Target, a bacterial HTH hxlR-type domain-containing protein: MENVNEEILLKCPIEKTMSVIGGKWTFLILRDLFYGPKRFAELERRLSGISPRTLSLRLKELEQENIIKRTIYSTMPPHVEYSLTKKGETLRPIFDAMKDWGNEWKILDE

Starting binder, a nanobody (VHH), numbered sequentially along the chain: QVQLQESGGGLVQAGGSLRLSCAASGSIYSFVYMGWYRQAPGKQREFVAISDDDQTKYAGSVKGRFTISRDNAKNTVYLQMNSLEPEDTAVYYCNVLQFDDLYWGQGTQVTVSA

Structure prediction before any mutation:
Amino acid sequence: MENVNEEILLKCPIEKTMSVIGGKWTFLILRDLFYGPKRFAELERRLSGISPRTLSLRLKELEQENIIKRTIYSTMPPHVEYSLTKKGETLRPIFDAMKDWGNEWKILDE
Amino acid sequence: QVQLQESGGGLVQAGGSLRLSCAASGSIYSFVYMGWYRQAPGKQREFVAISDDDQTKYAGSVKGRFTISRDNAKNTVYLQMNSLEPEDTAVYYCNVLQFDDLYWGQGTQVTVSA
Repeated sequence: MENVNEEILLKCPIEKTMSVIGGKWTFLILRDLFYGPKRFAELERRLSGISPRTLSLRLKELEQENIIKRTIYSTMPPHVEYSLTKKGETLRPIFDAMKDWGNEWKILDE
Repeated sequence: QVQLQESGGGLVQAGGSLRLSCAASGSIYSFVYMGWYRQAPGKQREFVAISDDDQTKYAGSVKGRFTISRDNAKNTVYLQMNSLEPEDTAVYYCNVLQFDDLYWGQGTQVTVSA
């Protein structure tokens, strides 16, 4: 079956990047994962106001883009952790640059 | 909020086959792990198999003999058990891991006679 989205105009590289990591929740998830692997409940607790459904969808999207991975531990009881892939780790300089810009220009309004 | 019901257990001779089924009902999301654990008399419950849409894992002792599969339309997970051995005798428990929430079935007895 042909891809139904082939009619969409090609996007520039910056737009392509934003389609993957753009959005409030996606940025916050990635920020937290730079500090190491997290369980779903840890991410949910740290991301005040996110619903479990929204968190699960954002994690699935990041996983489909190979930015994060899910690791199932077959212990008793079983559990799952989310962590950055090698591709996901390459986003760190982008986040550092955004942090540096924000600190330099000190955006103080809501 | 998730209820699990196993079926398909029974008595079988060594070398035989059984297929276990586990139907899940309740509040089930599309991104869940479903799996099988087992508990032999006097032993701790141990891992057998677990799966989601992307990942499948097996315990070393069952790899190559057991196959986990899912029917997402029916929220049902199966365990095809081939080349059964007496050491496979146990109560088999289905589970669902939904985010950090873990749900268990009541178990189904599998007995493999020599």

The site spans the target's helical residues Phe40, Ala41, Pro52, Arg53, Ser56, Leu57, Lys60 and Glu63, strand residues Arg70, Ile72, His79 and Val80, and loop residues Arg39 and Ser74 to Pro78. The binder's CDR1 and CDR3 reach the helices, CDR2 lies by Arg70 and Ile72, and the framework and part of CDR3 meet the loop around Pro78.

All structures and binding effects here are computed predictions, not experimental findings. Each design edits the baseline, meaning the best binder so far, which at first is the starting sequence.

As long as Asp100Glu is included, the binder is predicted to underperform the baseline. In CDR3, Asp100 rests against the target's Arg39 and Ala41, forming a salt bridge with the first and a hydrogen bond to the backbone of the second. Glutamate keeps the charge but adds a carbon, which may overshoot this arrangement. The complex cannot be modelled reliably, so the new contacts are unknown.

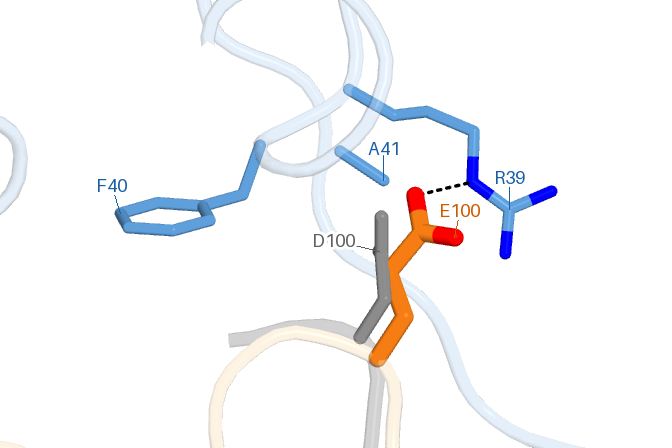
Asp100Glu near the target's Arg39, Phe40 and Ala41, with the old side chain gray, the new one orange and target residues blue. Throughout, dashed lines are the polar contacts of just the one model drawn; the text goes by what most predictions agree on, which may be fewer bonds.

Should the binder carry Asp100Thr, its affinity is expected to fall. Threonine has no charge to offer the target's Arg39, and its branch sits close to the backbone, where it could hinder the CDR3 loop. No dependable structure emerges to separate these possibilities.

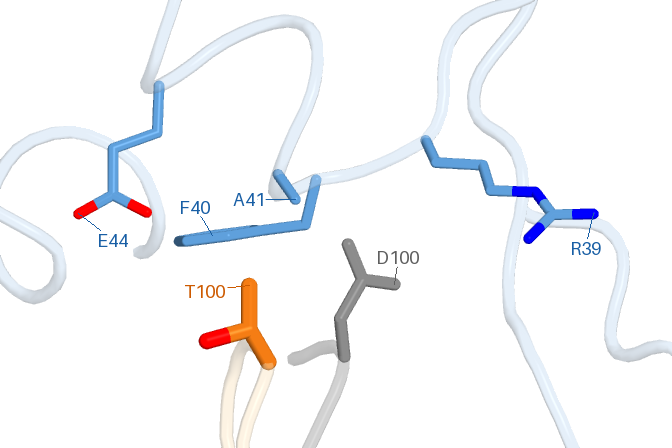
Asp100Thr with the target's Arg39, Phe40, Ala41 and Glu44.

The model suggests that Asp100Ser leaves affinity about where it was. Serine only grazes the target's Phe40, Ala41 and Glu44, and both the salt bridge and the backbone hydrogen bond are gone. The salt bridge therefore seems dispensable, and shape may matter more than charge here. Asp100 stays.

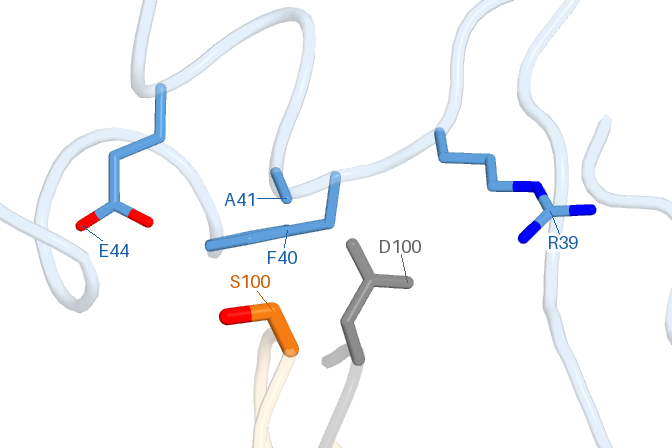
Asp100Ser beside the target's Arg39, Phe40, Ala41 and Glu44.

If Tyr29Phe is made, predicted binding is better. In CDR1, Tyr29 just brushes the target's Arg53, and phenylalanine, the same ring without the hydroxyl, makes no consistent contact with the target. The contacts do not explain the gain. Phe29 joins the baseline.

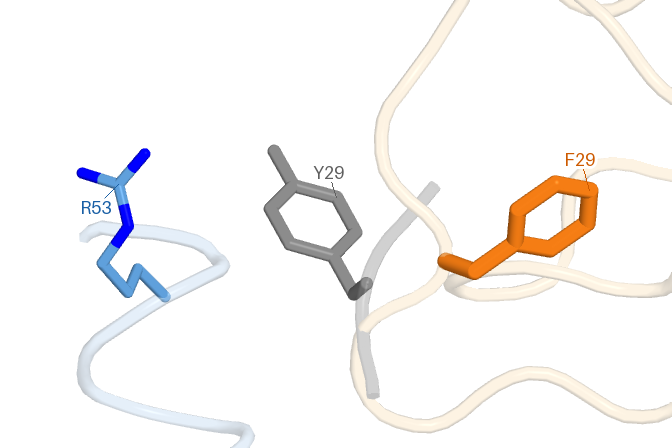
Tyr29Phe and the target's Arg53.

With Lys57Ile included, the binder is expected to track the baseline closely. Lys57, in CDR2, lies against the target's Ile72 and hydrogen-bonds to its backbone. Isoleucine keeps the nonpolar contact and gives up the bond, while the binder's Gln55 also comes to touch Ile72. Extra packing may offset the lost bond. Lys57 is retained.

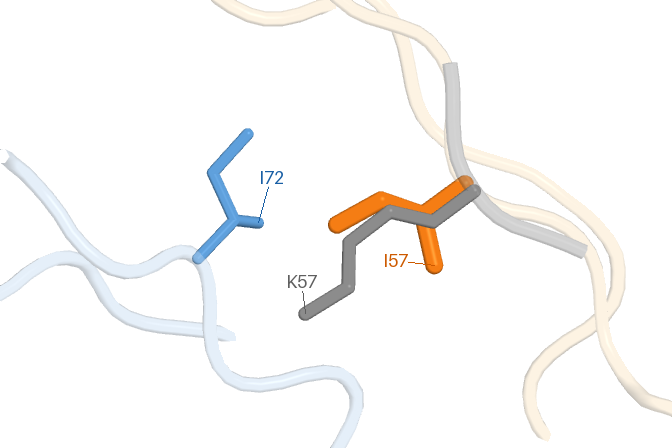
Lys57Ile next to the target's Ile72.

Should the binder carry Leu102Tyr, its predicted affinity drops sharply. Leu102, in CDR3, sits against the target's Pro77 and Pro78. Aromatic rings often stack well with proline, but this variant yields no trustworthy complex. Tyrosine may be too long and rigid for the space beside this loop.

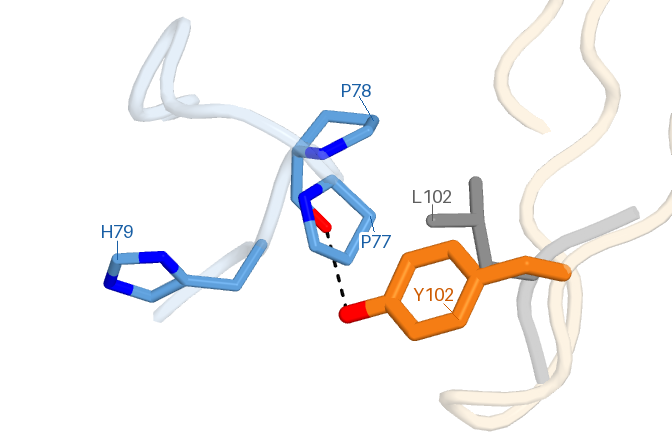
Leu102Tyr with the target's Pro77, Pro78 and His79.

The model suggests that Phe99Val leaves affinity far lower than before. The ring of Phe99, in CDR3, touches the target's Phe40, Pro52 and Ser56. Valine is also hydrophobic, but is probably too short to span that patch. The binder can no longer be placed on the target with confidence.

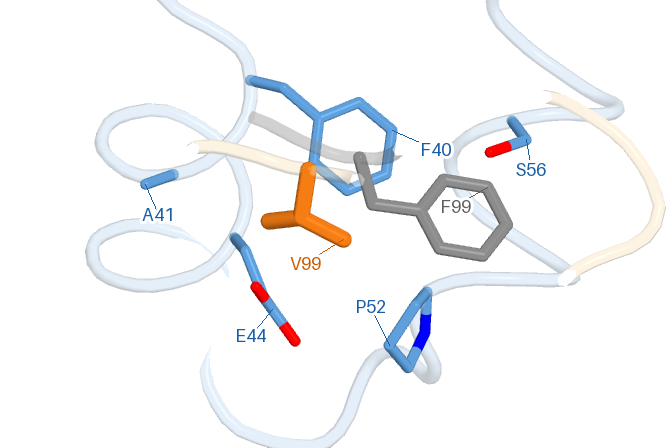
Phe99Val among the target's Phe40, Ala41, Glu44, Pro52 and Ser56.

If Ile50Pro is made, modelled binding is poorer. Ile50, at the start of CDR2, makes a hydrophobic contact with the target's Ile72. Proline has less reach and lacks a backbone NH, so it could both weaken that contact and distort the binder's strand. The resulting structure is too uncertain to check.

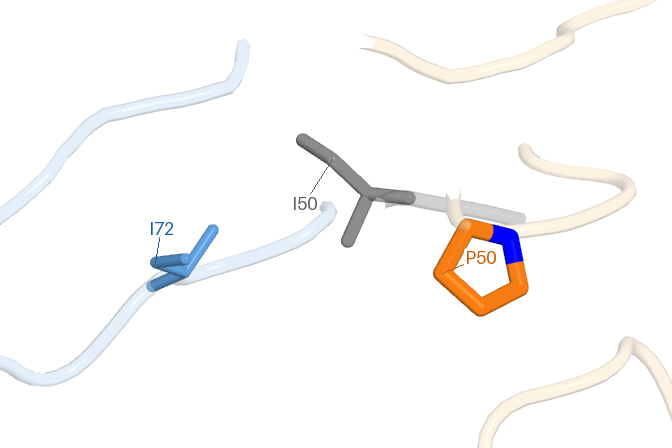
Ile50Pro and the target's Ile72.

As long as Asp100Asn is included, the binder is predicted to fall short of the baseline. Asparagine still touches the target's Ala41, but loses the bond to its backbone and the salt bridge with Arg39. Since serine is tolerated, lost charge alone is an incomplete explanation. Perhaps the position accepts either an aspartate that makes both interactions or a residue small enough to stay out of the way.

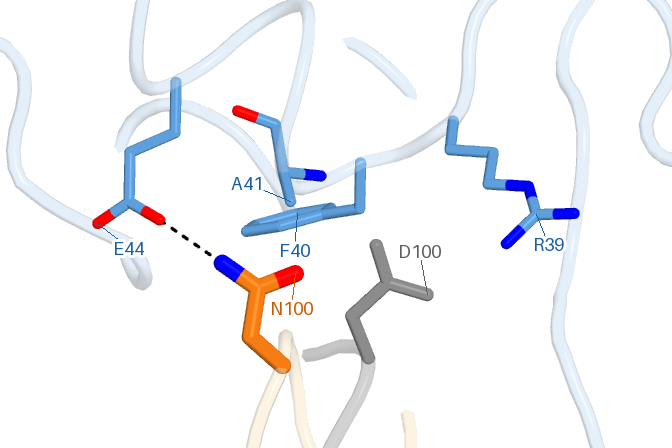
Asp100Asn near the target's Arg39, Phe40, Ala41 and Glu44.

Should the binder carry Leu102Asn, its affinity is expected to rise. Asparagine keeps leucine's contacts with the target's Pro77 and Pro78 and adds a hydrogen bond to the Pro78 backbone. Elsewhere, the binder's Ile50 reaches Pro78, while its Gln55 touches Ile72 and bonds to the Arg70 backbone. An amide of roughly leucine's size plausibly satisfies the loop's carbonyl without the crowding suspected for tyrosine. Asn102 is carried forward alongside Phe29.

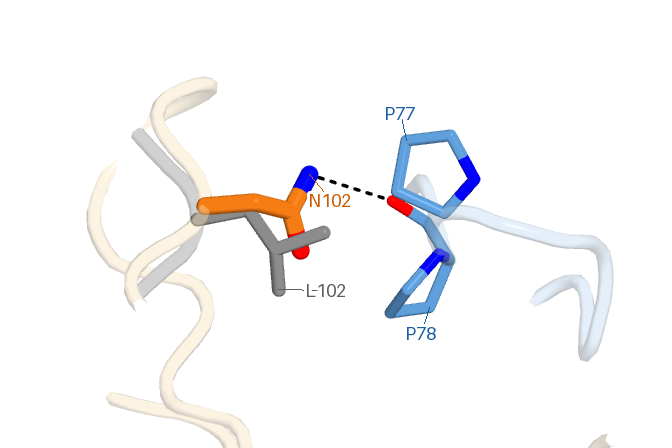
Leu102Asn beside the target's Pro77 and Pro78.

The model suggests that Phe99Tyr leaves affinity essentially unchanged. Tyrosine meets the target's Phe40 and Pro52 just as phenylalanine does, and its hydroxyl gains no hydrogen bond to the target. Taken with the valine result, this points to the aromatic ring as the useful feature. Phe99 remains.

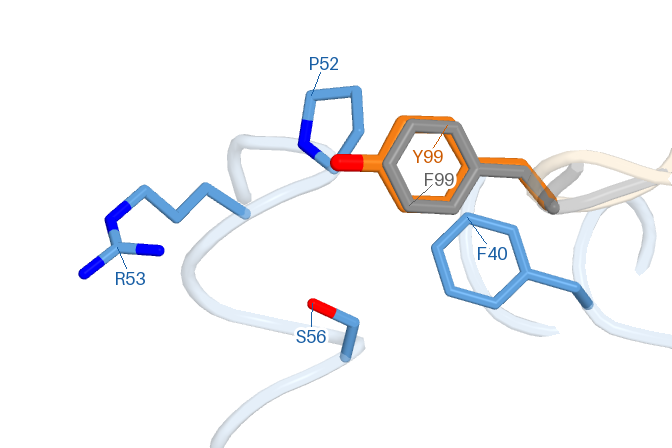
Phe99Tyr with the target's Phe40, Pro52, Arg53 and Ser56.

If Leu97His is made, predicted binding is much poorer. Leu97, in CDR3, nestles against the target's Pro78 and His79. Histidine keeps both contacts, reaches Val80 and bonds to the Pro78 backbone. In CDR2, Lys57 gains contact with the target's Ile72, but Gln55 loses its hold on Ile72 and the Arg70 backbone. The local contacts do not account for so large a drop, though a flat, polar ring may be costly to bury here.

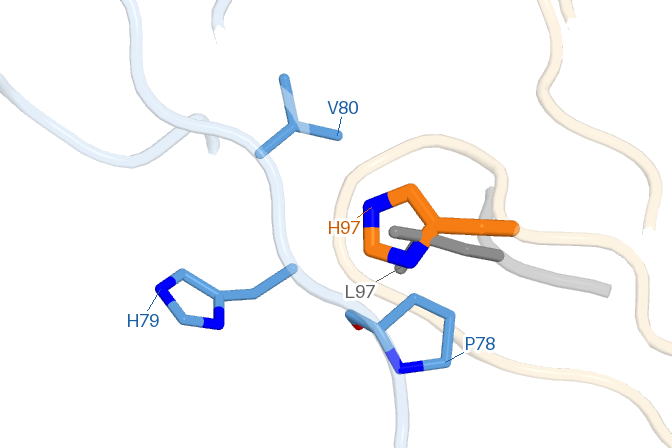
Leu97His against the target's Pro78, His79 and Val80.

With Leu97Ala included, the binder is expected to underperform the baseline by a wide margin. No reliable complex is obtained. Alanine's methyl group probably leaves a gap where leucine meets the target's Pro78 and His79. The two edits at this position suggest a need for both nonpolar character and leucine's bulk.

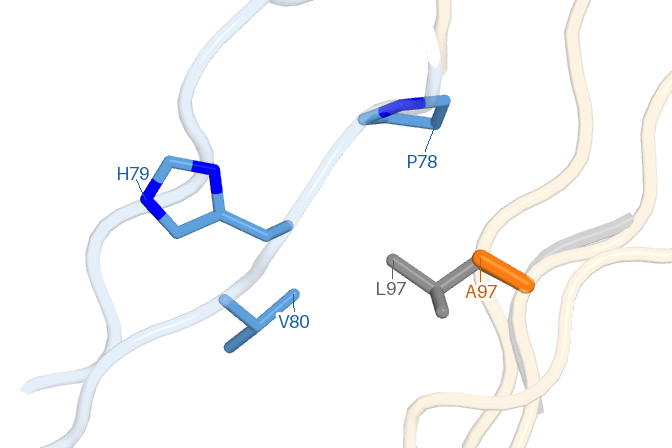
Leu97Ala near the target's Pro78, His79 and Val80.

Should the binder carry Tyr33Thr, its predicted affinity rises. Tyr33, in CDR1, hydrogen-bonds to the target's Arg70 and lies against Ile72 and Val80. Threonine keeps the bond and gives up the packing. The binder's Phe29 now meets the target's Ser56 and Leu57, and Asp52 touches Ile72, although Asp54 loses its salt bridge with Arg70. The smaller side chain may let neighboring residues settle closer to the target. Thr33 joins Phe29 and Asn102 in the baseline.

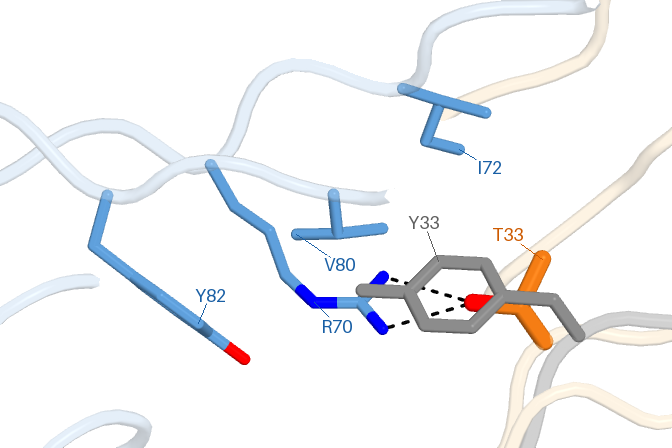
Tyr33Thr with the target's Arg70, Ile72, Val80 and Tyr82.

The model suggests that Asn95His leaves affinity much lower. At the base of CDR3, either side chain touches the target's Pro78. With histidine, however, the framework's Tyr37 no longer rests against the target's Thr75, and the binder's Asp54 loses both its salt bridge with Lys60 and its unfavorable proximity to Glu63. The larger ring may wedge against Pro78 and shift the whole binder.

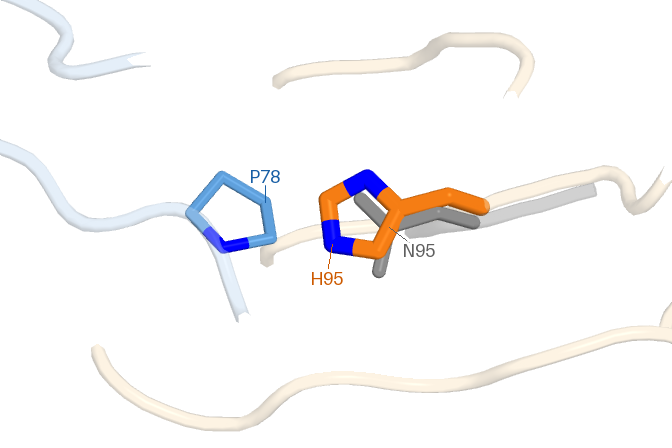
Asn95His and the target's Pro78.

If Asp52Glu is made, binding is predicted to be poorer. In CDR2, glutamate preserves aspartate's salt bridge with the target's Arg70 and its contact with Ile72, but its neighbors change. Ile50 gains contact with the target's Ser74, Gln55 loses its bond to the Arg70 backbone, and Asp54 loses its salt bridge with Lys60. Asp53 replaces Asp54 beside the like-charged Glu63. The extra carbon seems to displace the loop, and Asp52 stays.

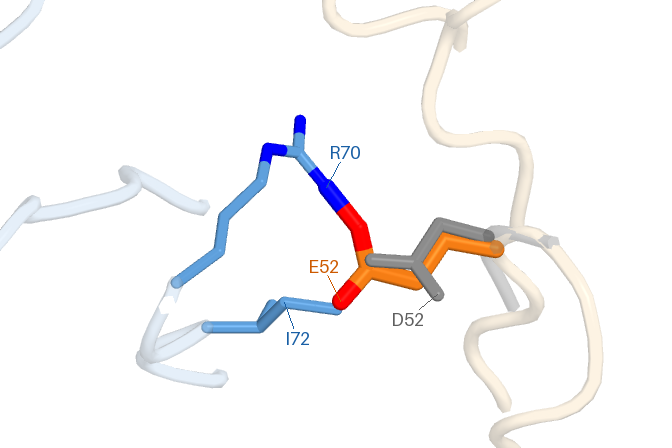
Asp52Glu next to the target's Arg70 and Ile72.

The best design overall is Tyr29Phe+Tyr33Thr+Leu102Asn. It is predicted to bind far better than the starting nanobody, and its interface is modelled with confidence.

Final sequence: QVQLQESGGGLVQAGGSLRLSCAASGSIFSFVTMGWYRQAPGKQREFVAISDDDQTKYAGSVKGRFTISRDNAKNTVYLQMNSLEPEDTAVYYCNVLQFDDNYWGQGTQVTVSA

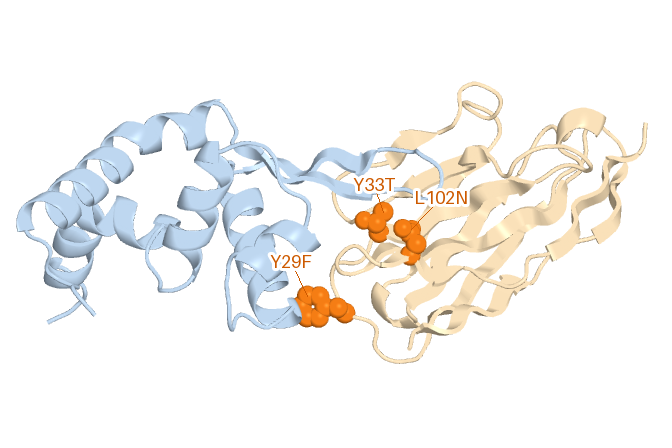
The whole final complex, with the target pale blue, the binder pale orange and the side chains changed by Tyr29Phe+Tyr33Thr+Leu102Asn as orange spheres.

Against the target's helices, the predictions favor aromatic side chains. Binder position 99 takes phenylalanine or tyrosine over Phe40 and Pro52, while Phe29 and Phe31 together cover Arg53, Ser56, Leu57 and Lys60. At position 100, aspartate pairs with the target's Arg39, though serine does about as well.

Around the target's Pro77, Pro78 and His79, the predictions favor a close fit: asparagine at binder position 95, leucine at 97, and asparagine at 102 to bond with the Pro78 backbone. Framework residues Tyr37, Arg45, Phe47 and Trp104, all unedited, enclose the target's loop from Ser74 to Pro78.

For the target's Arg70, they favor short polar partners, threonine at 33 and aspartate at 52. Nearby, Ile50 supplies hydrophobic contact with the target's Ile72, Gln55 bonds to the Arg70 backbone, Asp53 and Asp54 pair with Lys60, and position 57 accepts lysine or isoleucine.

The changes to avoid, by these predictions, are above all histidine at 95 or 97, tyrosine at 102, and shrinking 97 or 99. Proline at 50, threonine or asparagine at 100, and lengthening Asp52 or Asp100 to glutamate are also disfavored.